The target is the chemotaxis protein CheYIII from Alphaproteobacteria: MKDIDFSRIKALVVEDDRMSRDLVVSILESIGIHEIERAANGEEAFGHLSKFHPDVIVSDMMMEPVDGISFTRKIRTHRESPSPHTPVILLTAHTDRTTVIEARDAGVNAFVAKPVSIDEMRRKLVLVLNDPRQFVRSDDYVGPDRRRRELPLGNRPDRRKT

The starting design is a minibinder of 88 residues: MMSEDARRRLRRVVEEYERLQDENPDYNAPNLVLAVSALEVMGANPEGTVEELRELLEEERDEVDDEPVDALIDDLLDVLDEVEAENQ

Computed backbone of the complex, before any changes:
Amino acid sequence: MKDIDFSRIKALVVEDDRMSRDLVVSILESIGIHEIERAANGEEAFGHLSKFHPDVIVSDMMMEPVDGISFTRKIRTHRESPSPHTPVILLTAHTDRTTVIEARDAGVNAFVAKPVSIDEMRRKLVLVLNDPRQFVRSDDYVGPDRRRRELPLGNRPDRRKT
Amino acid sequence: MMSEDARRRLRRVVEEYERLQDENPDYNAPNLVLAVSALEVMGANPEGTVEELRELLEEERDEVDDEPVDALIDDLLDVLDEVEAENQ
């Protein structure tokens, strides 16, 4: 298993309730993440992206005026998004009606249940930060982005006979 | 809520995927990760969530050409079948 140096990870926490936001920040600090920015909503969070360049975004699912799914979609699709590939973990309550297809279509990477535990958050951080599309660095340079395929075809379009 | 057995099987799927990523950092099964985490959060929500998770996993299977990942998808589909049966 790859060891992630959480002390080098930048996290953006998006949560409109201050007590909940502080709890999530405290959990991330307990995991070893030191560089944490806070945002109260998706609009504020989007403004942070160009300056902070987070390695991971942890966002509440149910927020006003822009919910976590819509926020994720904006990160993925906005033409000037500085962080279109940054992993997004949504915090959701058991009672939330989850539209998993909608989350997939928006580009959400994982869910974490509320109330948030340190162990569950750590596991999800490991999973999303090891995503090969963004290569997570431990203490050296991350490799180049690749398409989904294992082979170094990259953008070669002609595997087909059409 | 998901049974203890189903939750244990789910944990094993997560652990095995982490092992595969450690051995080959180029593994890419984003729908598997999303489905696992959704299942952990929602348990066996009988109101159609299982159908959505099944769809995600079948899409991943169609894009994945990797036997170890395909086996994990099979394991997760089995967990979904058990959860669905328990809620019947």

In the starting model, binder helix 2 lies against the target strand carrying A110 and F111, between two target helices. One presents V100, I101 and R104 to binder helix 3. The other presents E120 and K124 to binder helix 2, and L127 to helices 1 and 2. Helix 1 also reaches the target's N-terminus.

All structures and outcomes here are computational predictions, and none is confirmed by experiment. Every mutation is in the binder, and each mutant is compared with the parent, the best design up to that point.

## Mutant 1: D22E and V33I

In helix 1, D22 hydrogen-bonds to the backbone of target M1 and K2, while V33 in helix 2 rests against target L127. Together, D22E and V33I are computed to be neutral, and the parent stands. E22 keeps only the bond to M1, and I33 just grazes target N109, A110 and L127. Lengthening these side chains appears to add nothing useful.

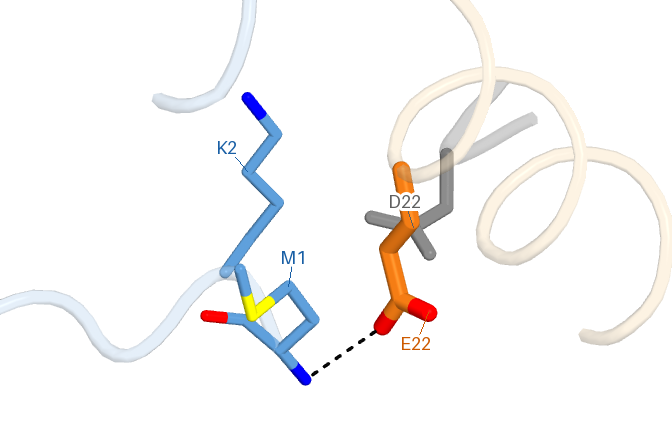
D22E beside target M1 and K2, with the old side chain in gray, the new one in orange and target residues in blue. Only one of the repeated predictions is pictured each time, with dashes for its possible hydrogen bonds; only those that persist from model to model count as bonds in the text.

## Mutant 2: E52A

E52A shortens a helix 3 glutamate that lies against target T99 and I101 and hydrogen-bonds to the backbone of target V100. The mutation is computed to be favorable and is carried forward. A52 sits among target R97, V100 and I101, and the binder shifts so that its A38 and V41 form backbone hydrogen bonds with target T95. The small side chain probably lets the binder settle toward this loop, outweighing the loss of some helix 2 packing against target V100.

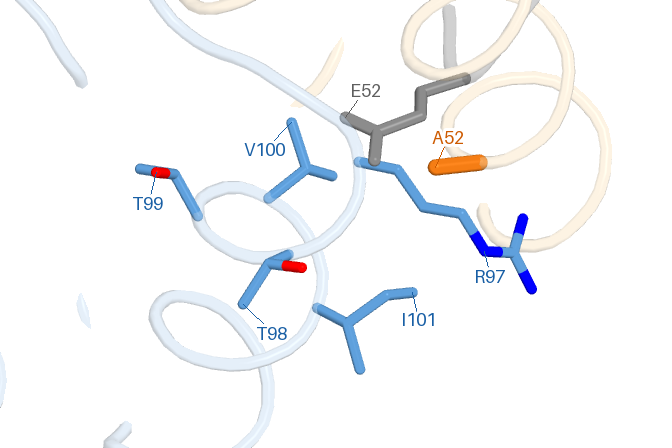
E52A with the target segment from R97 to I101.

## Mutant 3: Y27A and S37Y

Y27A trims a loop residue that only brushes target P132. S37Y replaces a helix 2 serine that fits against target A110, F111 and K124 and hydrogen-bonds to the F111 backbone. The pair is computed to be strongly unfavorable and is dropped. The binder can no longer be placed reliably. A tyrosine ring plausibly cannot fit where serine approaches the strand, although Y27A may contribute.

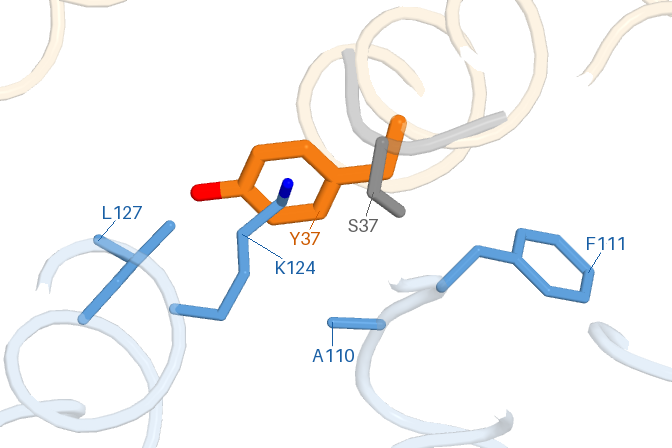
S37Y with target A110, F111, K124 and L127.

## Mutant 4: D62E

D62E extends a helix 3 aspartate that has no consistent contact with the target. The computed effect is neutral, leaving the parent unchanged. E62 just reaches target K161, apparently too marginal an encounter to matter despite the opposite charges.

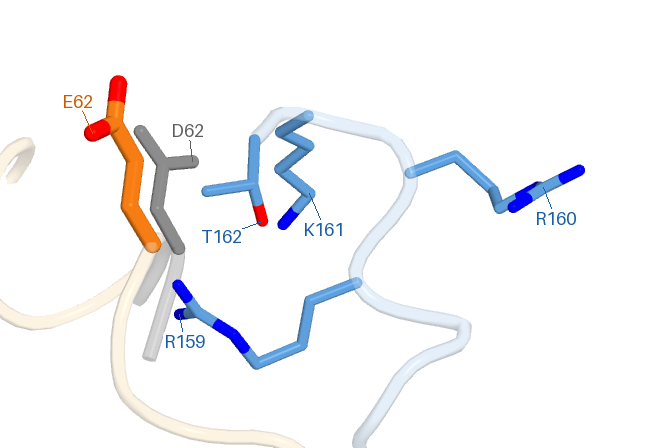
D62E with target R159, R160, K161 and T162.

## Mutant 5: N31D and A52E

N31D adds a charge in helix 2, where asparagine lightly touches target R104 and R146. A52E restores glutamate where alanine meets target R97, V100 and I101. This mutant is computed to be strongly unfavorable and is set aside. D31 forms salt bridges with R104 and R146, but E52 resumes its former contacts, the binder shifts, and the hydrogen bonds to target T95 disappear. Undoing E52A likely explains part of the loss. The new salt bridges do not compensate, and D31 may carry a cost of its own.

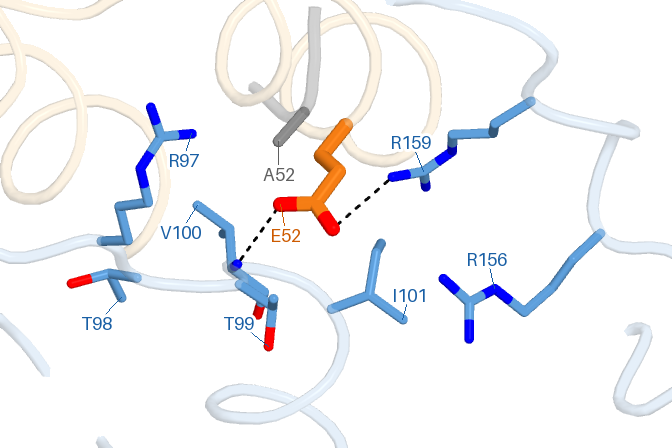
A52E with target R97 through I101, R156 and R159.

## Mutant 6: A52M

A52M places a longer, nonpolar side chain where alanine contacts target R97, V100 and I101. It is computed to be strongly unfavorable, so alanine stays. M52 touches the same residues, but binder L34 loses contact with target V108, and binder L56 with target V100. Since both glutamate and methionine fare worse than alanine, size seems to matter more here than charge.

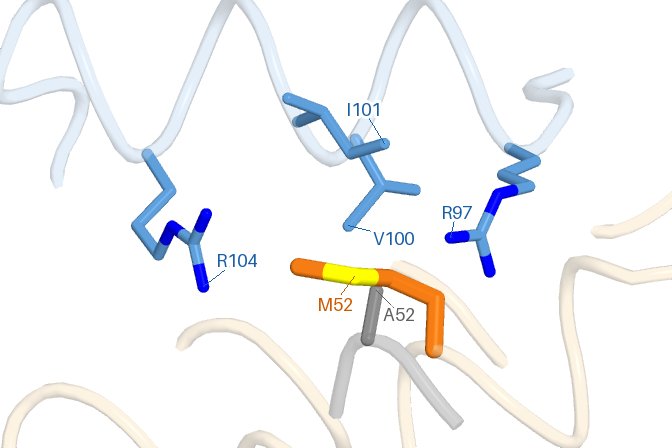
A52M with target R97, V100, I101 and R104.

## Mutant 7: V33K and L34P

V33K and L34P alter neighbors in helix 2, where V33 contacts target L127 and L34 lies against target R104, V108 and F111. The combination is computed to be strongly unfavorable and is discarded. No dependable arrangement of the complex emerges. Proline lacks the amide hydrogen needed for helical hydrogen bonding, and lysine brings a charge to a nonpolar contact, so either could be responsible.

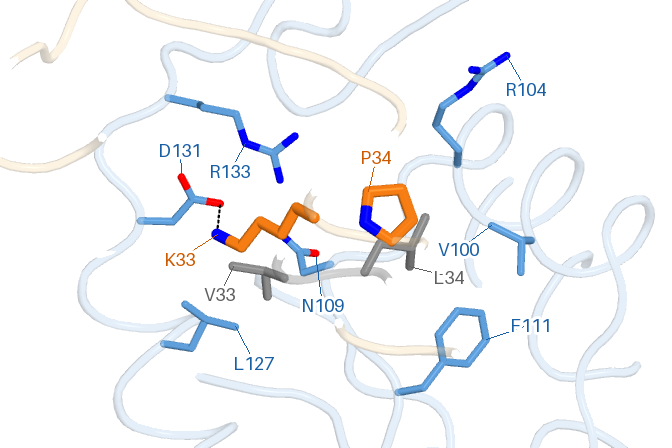
L34P and V33K with nearby target residues, including R104, F111 and L127.

## Mutant 8: T49V

T49V exchanges a hydroxyl for a methyl group in helix 3, where threonine hydrogen-bonds to the backbone of target T95 and touches target D96. The exchange is computed to be favorable and joins the parent. V49 rests against both residues, although the threonine's hydrogen bond is gone, as is that between binder A38 and target T95. Nonpolar packing may suit this spot better than a hydroxyl that must shed water to bond.

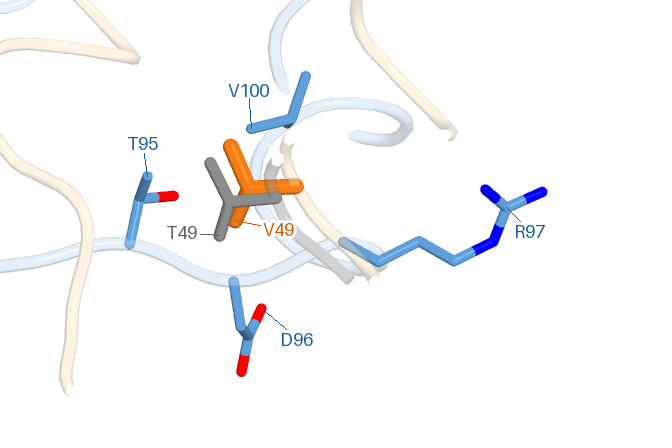
T49V with target T95, D96, R97 and V100.

## Mutant 9: E59D

E59D shortens the helix 3 residue that forms a salt bridge with target R104. The mutation is computed to be neutral and is not retained. D59 keeps that bridge and adds another to target R160, while binder N31 gains a hydrogen bond to target R146. Competition with water may leave these polar additions with little net value.

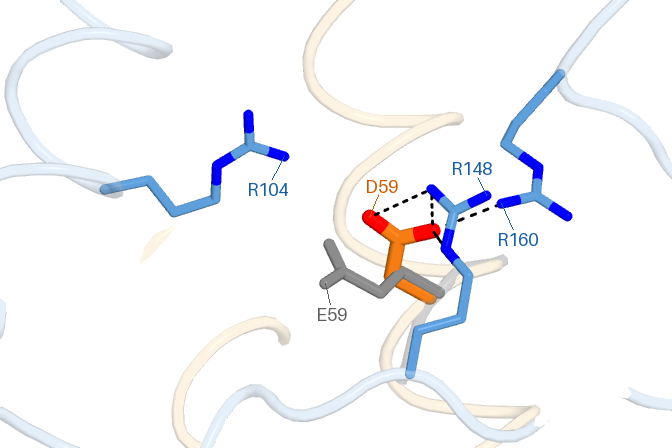
E59D with target R104, R148 and R160, the old binder superimposed on the new pose.

## Mutant 10: V41A and V50I

V41A reduces a helix 2 valine that contacts target T92, T95, F111 and A113 and shares a backbone hydrogen bond with T95. V50I enlarges a helix 3 residue with no stable target contact. The pair is computed to be favorable, and both mutations are carried forward. A41 keeps the backbone bond and the A113 contact, and binder A38 regains its bond to target T95. I50 remains off the interface. Alanine may ease the approach to the target loop, or isoleucine may improve the binder's internal packing; their effects cannot be separated.

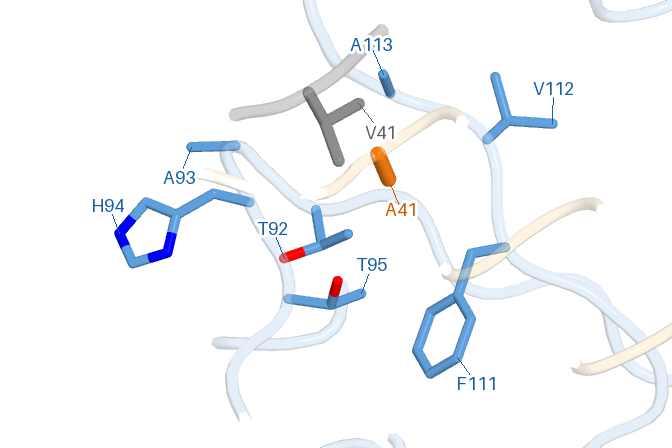
V41A with target T92 through T95 and F111 through A113.

## Mutant 11: D62E

D62E recurs in the current parent, where D62 still lacks a steady partner on the target. It is computed to be neutral, and the parent is kept. E62 finds no partner either, which probably explains the indifference.

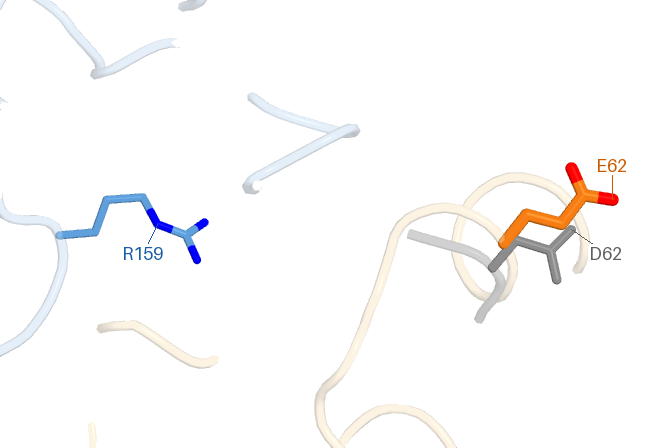
D62E with target R159.

## Mutant 12: D22E and D62E

D22E alters the aspartate that touches target M1 and K2 and bonds to the M1 backbone, while D62E lengthens one that is free of the target. This pairing is computed to be neutral and is not adopted. E22 preserves the bond to M1 and E62 stays unengaged, so the interface chemistry changes little.

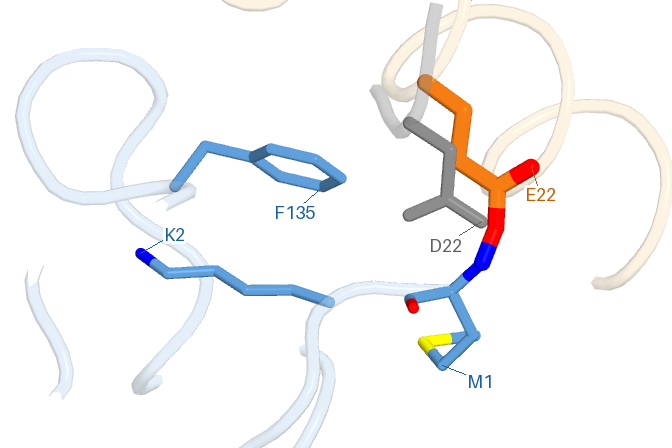
D22E with target M1, K2 and F135.

## Mutant 13: D22I and L53S

D22I removes the carboxylate that bonds to target M1, and L53S replaces a helix 3 leucine resting on target V100. The result is computed to be neutral, so the parent remains. I22 leans on target K2, and S53 has no lasting contact. The binder shifts, bringing its A38 against target V100 and its D70 into a salt bridge with target R148. These gains may offset the losses, or the original contacts may contribute little.

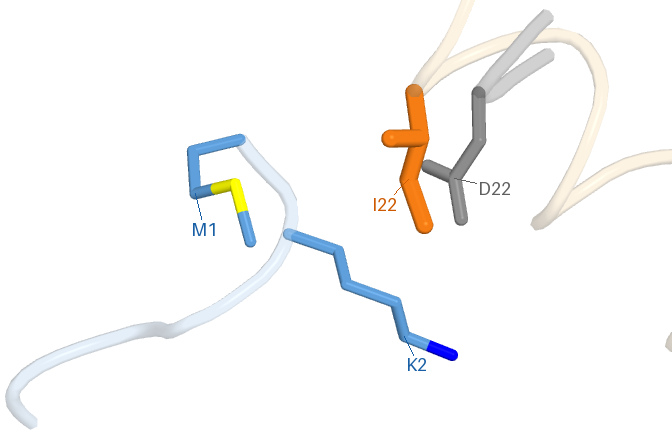
D22I with target M1 and K2.

## Mutant 14: A29L and D62E

A29L, in the loop before helix 2, accompanies D62E in helix 3; neither original residue holds a target contact. The mutant is computed to be favorable and becomes the parent. Neither new residue engages the target steadily, so contacts do not explain the gain. Because D62E alone is neutral in the same parent, A29L is the likelier cause, alone or in combination, perhaps by steadying the loop.

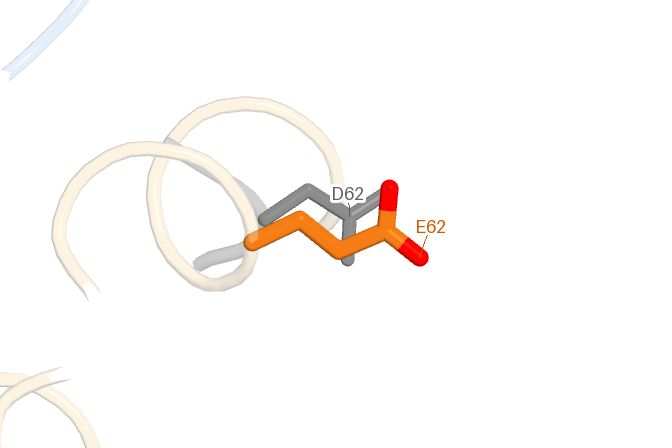
D62E, with the old binder superimposed on the new pose and no target residue near enough to draw.

## Mutant 15: P30Q and E40Q

P30Q replaces a helix 2 proline lying against target P144, D145 and R146. E40Q removes the charge from a glutamate in the same helix that pairs with target K124 but sits near the like charge of target E120. Together they are computed to be neutral, and neither is kept. Q40 hydrogen-bonds to K124, Q30 only skims target D131, and the binder shifts, its N31 losing contact with target R146. Relief of repulsion may balance the lost contacts.

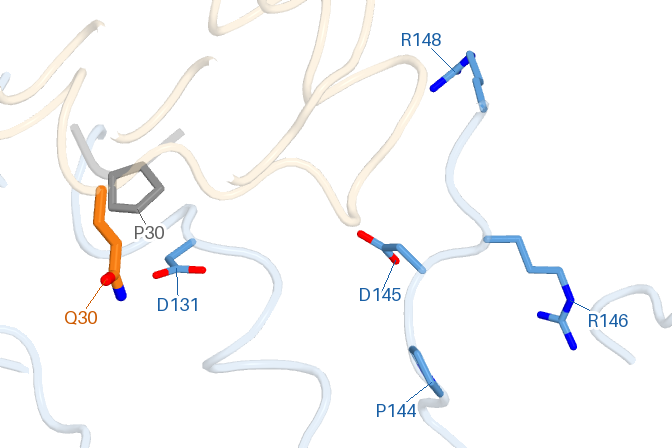
P30Q with target D131, P144, D145, R146 and R148.

## The resulting design

The best design is mutant 14, which carries A29L, V41A, T49V, V50I, E52A and D62E. Relative to the start, this set is computed to be strongly favorable, and the interface is predicted with confidence.

Its sequence is: MMSEDARRRLRRVVEEYERLQDENPDYNLPNLVLAVSALEAMGANPEGVIEALRELLEEEREEVDDEPVDALIDDLLDVLDEVEAENQ

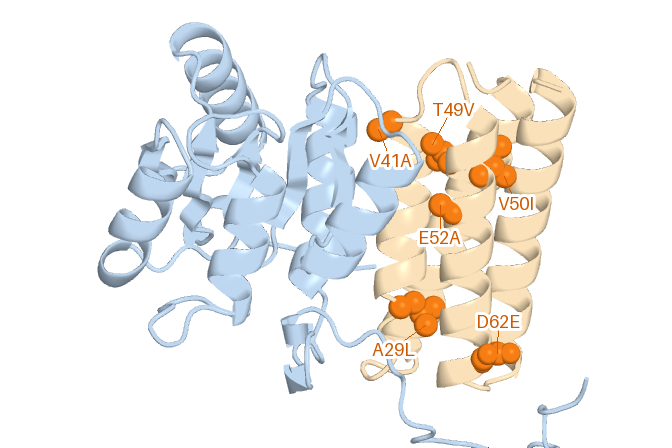
The final complex, with the target in pale blue, the binder in pale orange and the side chains that differ from the start as orange spheres.

The predictions favor a binder whose helix 2 lies close to the target's F111 strand and T95 loop. Binder S37 bonds to the strand backbone, nonpolar L34 covers target R104, V108 and F111, and alanines at 38 and 41 bond to T95 through their own backbones. Binder V14, Y17 and V33 supply nonpolar surface for target L127. In helix 3, the clearest preferences are for alanine at 52, facing target I101, and for valine over threonine at 49, beside target D96.

Acidic binder residues at 40, 55, 59 and 65 meet the target's lysine and arginines, but mutants that add salt bridges bring no predicted gain. Binder positions 22 and 62 tolerate the replacements tried, while leucine at 29 may help without touching the target. The predictions argue against a long side chain at binder position 52 and, less certainly because the evidence comes from paired mutations, against a bulky ring at 37, a charge at 33 or proline at 34.